# Reshaping a nanobody against a HigA antidote protein

The starting design is a 125-residue nanobody set against a bacterial addiction module antidote protein of the HigA family.

Target sequence: MRLKSPTTTNNVSRKLPKNRPPTHPGEMLLEEFIKPLNITQTKLAQKLGVSYPRLNEIIKGRRSVTPDTALRLSYVLGMSADFWLGLQQDWDLWHAMNGPKAIEIQKLQPLSIVRENLA

Starting nanobody: EVQLLESGGGEVQPGGSLRLSCAASGFTLGYFIMSWYRQAPGKQREWVSTIEFDGKTYYAESVKGRFTISRDNAKNTLYLQMSSLRAEDTAVYYCAKVLLAIVLLGLEDPEPNYWGQGTLVTVKP

In silico complex, binder last:
Amino acid sequence: MRLKSPTTTNNVSRKLPKNRPPTHPGEMLLEEFIKPLNITQTKLAQKLGVSYPRLNEIIKGRRSVTPDTALRLSYVLGMSADFWLGLQQDWDLWHAMNGPKAIEIQKLQPLSIVRENLA
Amino acid sequence: EVQLLESGGGEVQPGGSLRLSCAASGFTLGYFIMSWYRQAPGKQREWVSTIEFDGKTYYAESVKGRFTISRDNAKNTLYLQMSSLRAEDTAVYYCAKVLLAIVLLGLEDPEPNYWGQGTLVTVKP
Repeated sequence: MRLKSPTTTNNVSRKLPKNRPPTHPGEMLLEEFIKPLNITQTKLAQKLGVSYPRLNEIIKGRRSVTPDTALRLSYVLGMSADFWLGLQQDWDLWHAMNGPKAIEIQKLQPLSIVRENLA
Repeated sequence: EVQLLESGGGEVQPGGSLRLSCAASGFTLGYFIMSWYRQAPGKQREWVSTIEFDGKTYYAESVKGRFTISRDNAKNTLYLQMSSLRAEDTAVYYCAKVLLAIVLLGLEDPEPNYWGQGTLVTVKP
């Protein structure tokens, strides 16, 4: 019996928007935490134990959320590290899917044994 | 800019069904806690249903089993499927976005920070 090709996460009930990039973790941080809590970026950077430029660059979308930053955010703001890293992952994945290598990547074929087993 | 635009309201007979839509712009709807509220004439706005970013759903007791909240993240749209409608369901229905910080910290009344304009649902006598 031939297995069907696997459904990729990009094509089955994916959470990623198709027509626009997802919310960047810096935008989430600014609009959902910093502004509503009425704190400054300088004060938040001090609470996180990071430099102001490091925090500001994340907010502006110029710096990625790393595991170190995600853990700090989780302890200070309460959302899990997985939440913060997930936002970054979705942002990066969306841009890769819509970036200059997308056509090259879409041409890749499953290994023949994977196609036969999943068909 | 965050915007929420409801549609799909109208008149319906008792026992009928309607699906409300809420098109969101300015944010990725699936990352947030989204709710439906309603306000009957002369009454206070009341909570109807909530969907959390992880997909968990919650319903007011008055609508449980009759209403289903859902979303389509690709279309950035929230839905409320209403069935077995009754006269007491007549109201203006509002789509709303809830601040994550307020909910996670548990420090304040979890009132939404953004509301749509509302769509009227009328269930005929």

Residues are numbered sequentially along each chain, not by an antibody scheme. All three binding loops (CDRs) meet the target. In CDR1, F27 and T28 hydrogen-bond to a target loop at R20 and T23, while Y31 and F32 lean on target M28. In CDR2, F53 covers target M79. In CDR3, K97 forms a salt bridge with target E32, and a nonpolar stretch lies over the helical surface around target F33 and L37.

Every structure and outcome here is a computer prediction, untested by experiment. Each variant is built on and compared with the best design so far, called the reference.

## Variant 1

Q: What do T28→N in CDR1 and F53→W in CDR2 do?

A: Computed binding goes up sharply, and both swaps enter the reference. N28 keeps a hydrogen bond to target T23, adds others to target R20 and the P21 backbone, and rests against target P22. The larger W53 ring spans target F83 as well as M79. The pose shifts too, so neither swap can take sole credit.

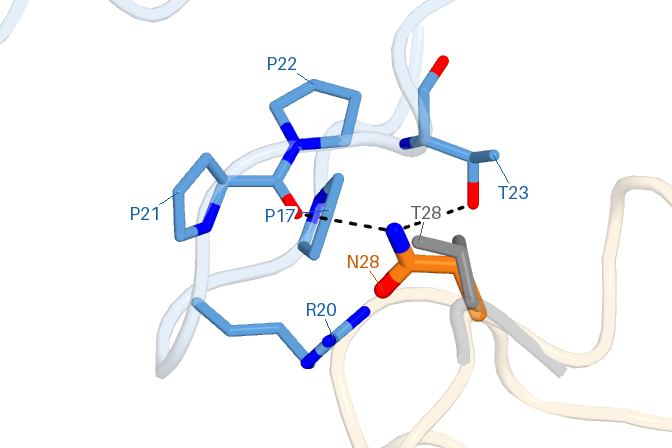
T28→N beside target R20, P21, P22 and T23, with the old side chain gray, the new one orange and the target blue. Only one of the repeated predictions is pictured each time, with dashes for its possible hydrogen bonds; a bond that most other predictions lack is treated as absent in the text.

## Variant 2

Q: How do the CDR3 swaps L100→H and E108→P fare?

A: Predicted affinity is about the same, and the reference stands. H100 keeps the backbone hydrogen bond to target E32 and adds a side-chain one, while trading target F83 for M79. The polar gain may offset the loss of leucine's nonpolar fit. Position 108 has little contact in either form.

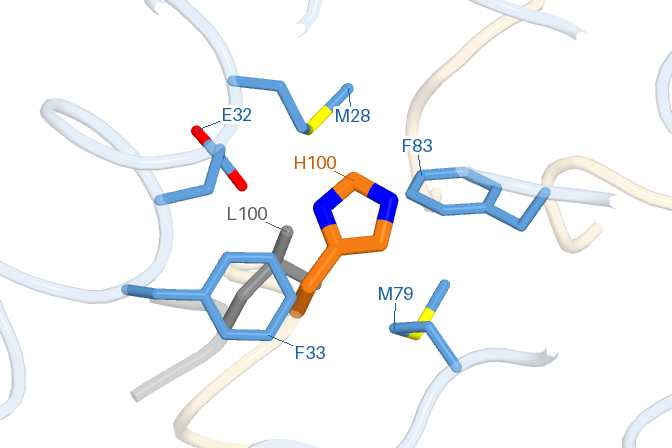
L100→H among target M28, E32, F33, M79 and F83.

## Variant 3

Q: What follows from W53→V in CDR2 with L99→R in CDR3?

A: The variant scores far below the reference and is dropped. In a shifted pose, the small V53 touches target F83 and V12 but no longer M79. R99 leaves target P36 and only grazes E32, despite their opposite charges. Lost nonpolar contact is a plausible cause.

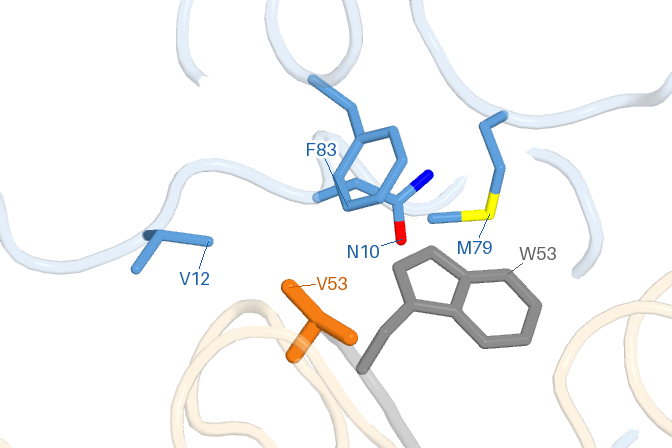
W53→V near target V12, M79 and F83.

## Variant 4

Q: What happens with F27→P and N28→T in CDR1?

A: Predicted affinity decreases, so neither is kept. Position 27 only skims the target before and after. T28 bonds to target T23 but gives up asparagine's links to target R20, P21 and P22, which may leave this loop less firmly held.

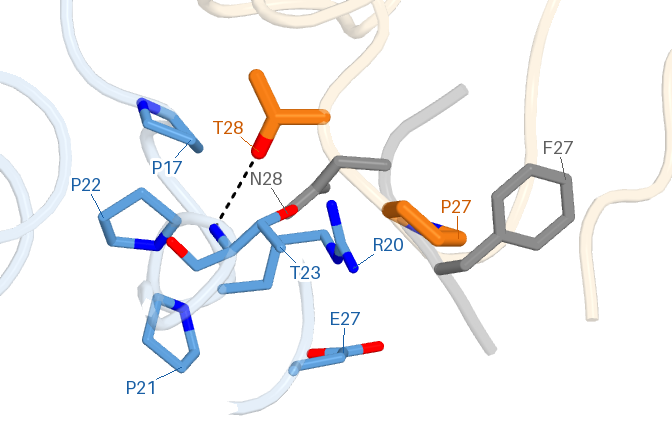
N28→T and F27→P beside target R20, P22, T23 and E27.

## Variant 5

Q: How does N28→W in CDR1 work alongside L100→V in CDR3?

A: Computed binding goes down steeply, and the reference stays. W28 lies against target L16, P17, R20 and P22 but makes none of asparagine's hydrogen bonds. The shorter V100 loses target M28 and F83 while picking up M79. The nanobody also moves, and either swap could be responsible.

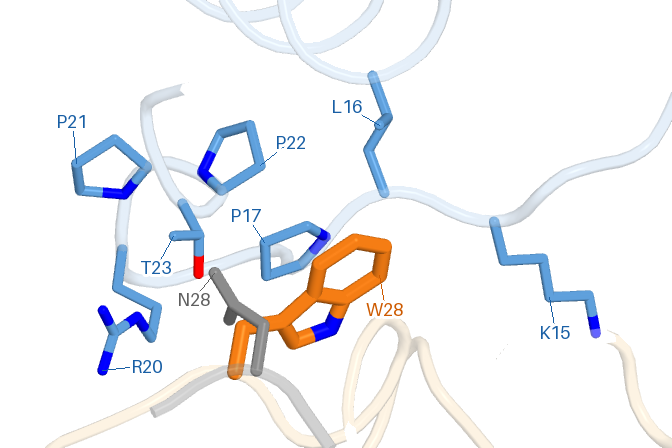
N28→W along target L16, P17, R20 and P22.

## Variant 6

Q: What comes of N28→Y and Y31→H in CDR1?

A: Predicted affinity increases, and both swaps carry forward. Y28 replaces asparagine's hydrogen bonds with packing against target P17, R20 and P22; aromatic rings often sit well on prolines. The smaller H31 lets go of target P22 and M28, keeps L87 and the hydrogen bond to D90, and adds a bond to T23.

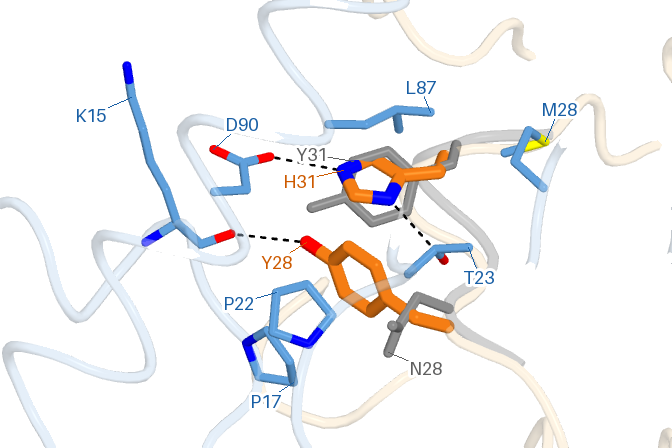
Y31→H and N28→Y with target P17, P22, T23, L87 and D90.

## Variant 7

Q: What is the effect of L99→R and L104→I in CDR3?

A: The variant scores about level with the reference and is not adopted. R99 loses leucine's contacts with target E32 and P36, while I104 keeps target L77 and adds F33. Since arginine is tolerated here, W53→V becomes the likelier cause of the drop in variant 3.

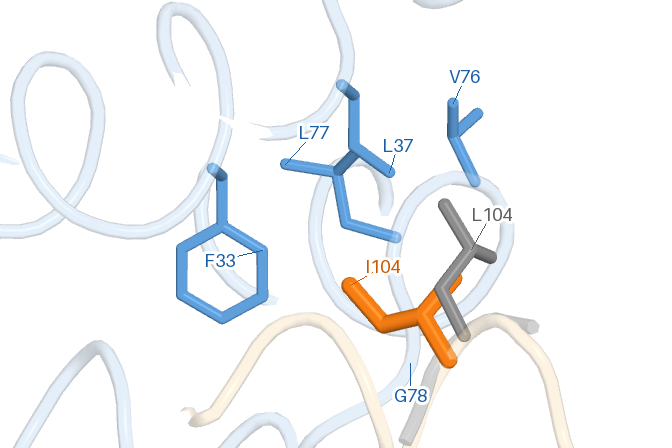
L104→I near target F33, L37 and L77.

## Variant 8

Q: What does Y28→N in CDR1 do on its own?

A: Predicted affinity is far lower, so Y28 stays. N28 touches target P22 and bonds to T23 but loses the packing on P17 and R20. Binder F27 also loses its backbone bond to target R20. This single swap shows that tyrosine matters alongside H31, and suggests that it drives the gain in variant 6.

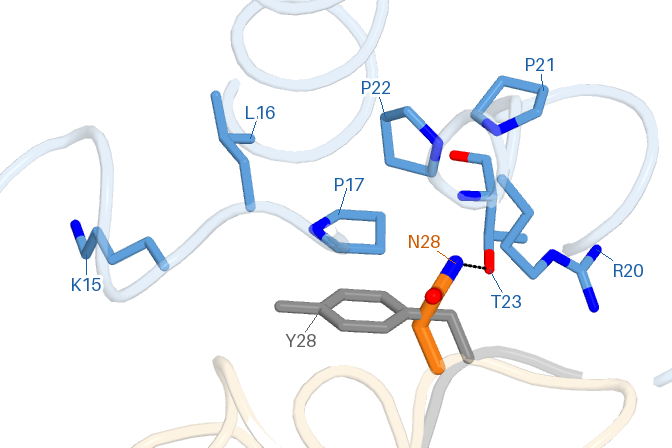
Y28→N beside target P17, R20, P22 and T23.

## Variant 9

Q: Where do L100→P and E108→K in CDR3 lead?

A: Computed binding hardly changes, and the reference remains. P100 still touches target E32 and F33 but loses M28 and F83. Lacking an amide hydrogen, proline also forfeits the backbone bond to target E32. Position 108 stays unengaged. Binder L105 gains target L37, but the contacts do not clearly explain why the losses cost so little.

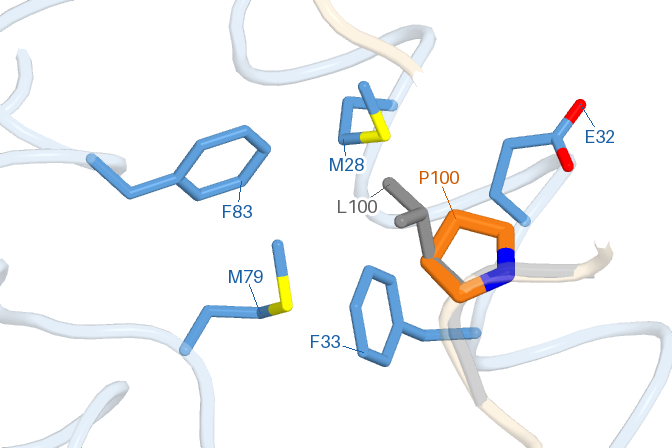
L100→P among target M28, E32, F33 and F83.

## Variant 10

Q: What about Y28→I with H31→R in CDR1?

A: The pair is expected to reduce affinity greatly and is discarded. The nanobody cannot be placed reliably, so the new contacts are unknown. Removing both rings may undo the fit against target P17, P22 and L87, even though arginine could in principle pair with target D90.

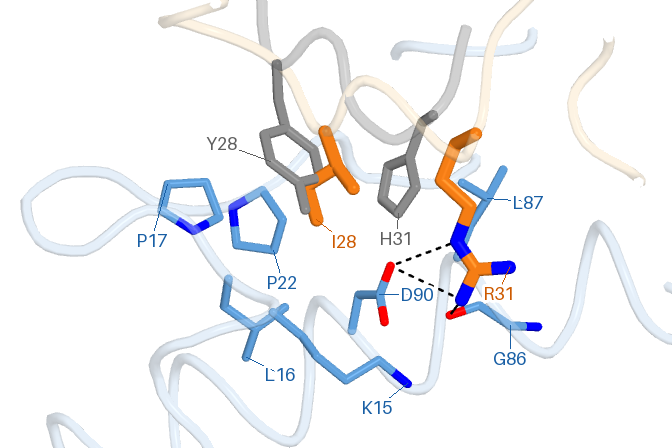
H31→R and Y28→I with target P17, P22, L87 and D90.

## Variant 11

Q: How do G26→Q in CDR1 and W53→M in CDR2 compare with the reference?

A: Predicted affinity is essentially unchanged, and neither is retained. Position 26 merely brushes target R20 either way. M53 keeps target F83 but loses M79. A shifted pose may compensate, bringing a backbone bond between framework A74 and target K18 and setting binder L105 on target L37.

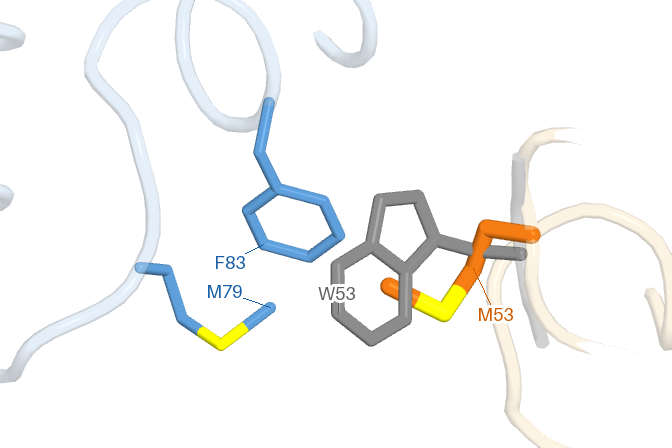
W53→M beside target M79 and F83.

## Variant 12

Q: What does the single CDR1 swap F32→L bring?

A: It scores above the reference and takes its place. L32 touches target M28 and E32 just as phenylalanine does, but the pose shifts. Framework A74 gains a backbone bond to target K18, while binder H31 leaves target T23 and keeps its hydrogen bond to D90. The smaller side chain may let the nanobody settle better, though that A74 bond also appears in variants 7 and 11 without a gain.

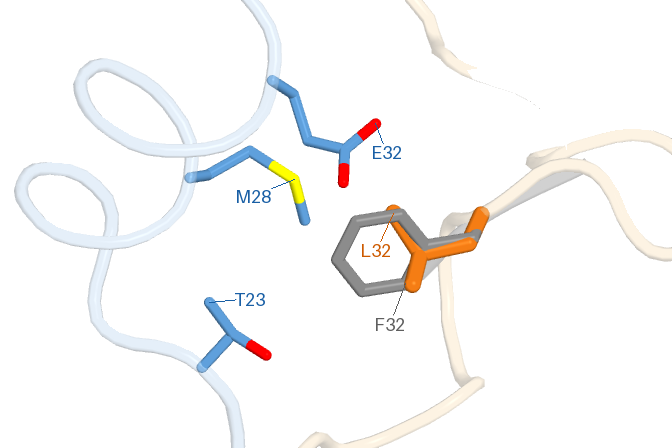
F32→L near target T23, M28 and E32.

## Variant 13

Q: What results from W53→F in CDR2 and L99→K in CDR3?

A: Computed binding goes down, and both are set aside. F53 still meets target M79 and F83, though with a smaller ring. K99 keeps target P36 but loses contact with E32 instead of forming a salt bridge. Either change could account for the decline.

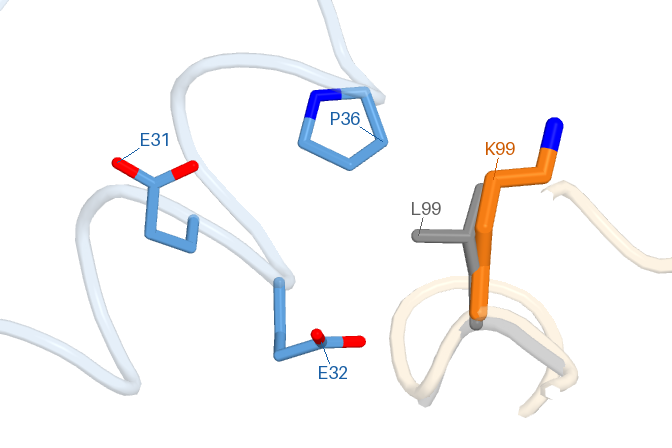
L99→K beside target E31, E32 and P36.

## Variant 14

Q: How does the design respond to Y28→T and H31→Y in CDR1?

A: Predicted affinity decreases sharply, leaving the reference in place. There, Y28 covers target P17, R20 and P22 and now also bonds to the K15 backbone. T28 offers only a hydrogen bond to target R20. Y31 keeps target L87 and D90 and adds F83 in an altered pose. The result fits the importance of Y28, although Y31 may contribute.

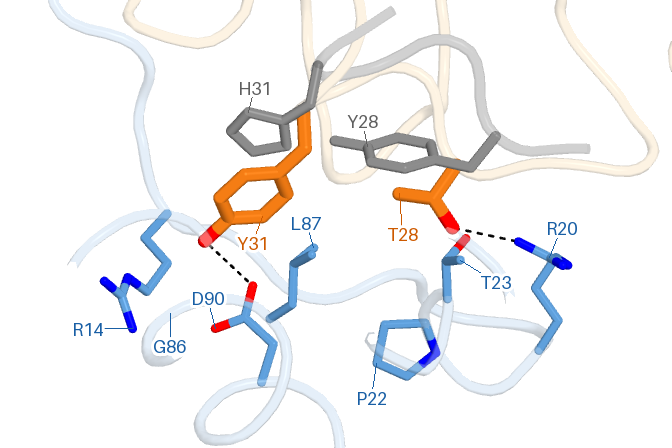
H31→Y and Y28→T with target R20, P22, L87 and D90.

## Variant 15

Q: What does G30→F in CDR1 change?

A: It is expected to reduce affinity, so glycine stays. G30 lies at the fringe of target M28, and F30 only grazes target K15 and D90. These contacts explain little; the loop may depend on glycine's backbone freedom.

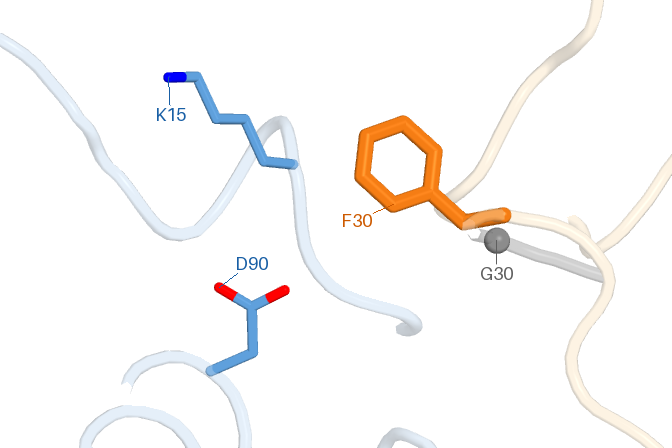
G30→F near target K15 and D90.

## Variant 16

Q: What do H31→Y and L32→F in CDR1 do together?

A: The variant scores far below the reference and is not kept. Y31 retains the bond to target D90 and adds contact with P22, T23 and M28, while F32 has the same partners as leucine. However, the pose moves: binder Y28 loses target R20, and binder A101 loses its backbone bond to target E32. The two bulkier side chains may displace contacts elsewhere.

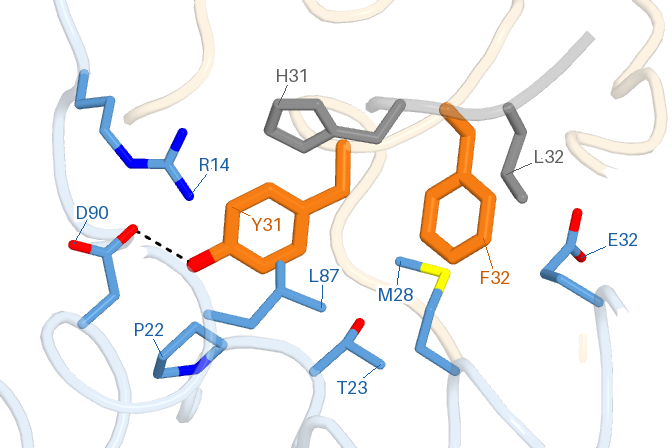
H31→Y and L32→F among target T23, M28, E32, L87 and D90.

## Variant 17

Q: How do L99→D and L104→M in CDR3 turn out?

A: Predicted affinity is lower, and the reference holds. D99 still touches target P36 but puts a negative charge near target E32, which probably repels it. M104 moves from target L77 to G78, and binder V103 loses target M79, so poorer packing may share the blame.

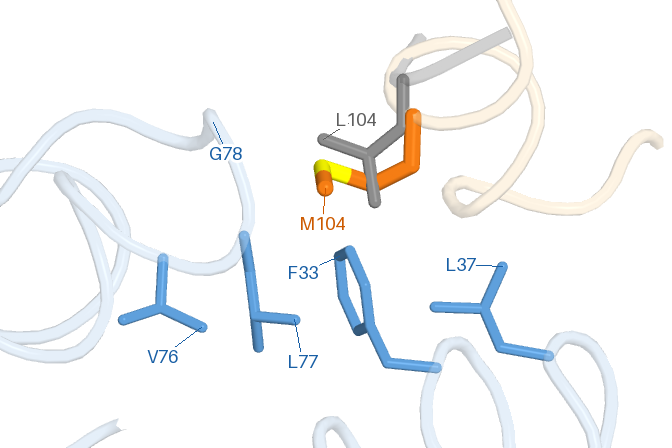
L104→M near target F33, L77 and G78.

## The resulting design

The best design is variant 12, which scores far above the start and has a confidently predicted interface. Its net swaps are T28→Y, Y31→H, F32→L and F53→W.

Final nanobody: EVQLLESGGGEVQPGGSLRLSCAASGFYLGHLIMSWYRQAPGKQREWVSTIEWDGKTYYAESVKGRFTISRDNAKNTLYLQMSSLRAEDTAVYYCAKVLLAIVLLGLEDPEPNYWGQGTLVTVKP

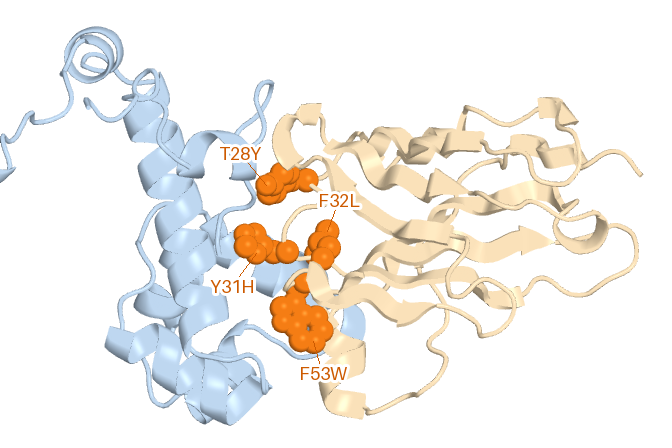
The whole final complex, with the target pale blue, the nanobody pale orange and side chains that differ from the start as orange spheres.

## What this target wants from a binder

The predictions most clearly favor tyrosine at binder position 28, lying across target P17, R20 and P22 and bonding to the K15 backbone. Nearby, they favor moderate size: H31 bonding to target D90, and L32 against target M28 and E32. At position 53 they favor a large nonpolar side chain over target M79 and F83, with tryptophan retained and methionine tolerated in one pairing.

CDR3 holds target E32 through the K97 salt bridge and backbone bonds from L100 and A101, while its nonpolar side chains cover target F33, P36, L37, L77 and M79. Several swaps in this loop are tolerated, but no variant carrying one raises predicted affinity.

The predictions argue against asparagine in place of Y28 and against phenylalanine at 30 or 32. Less certainly, because the evidence comes from paired swaps, they also disfavor larger side chains at 31, a small one at 53 and an acidic one at 99 beside target E32.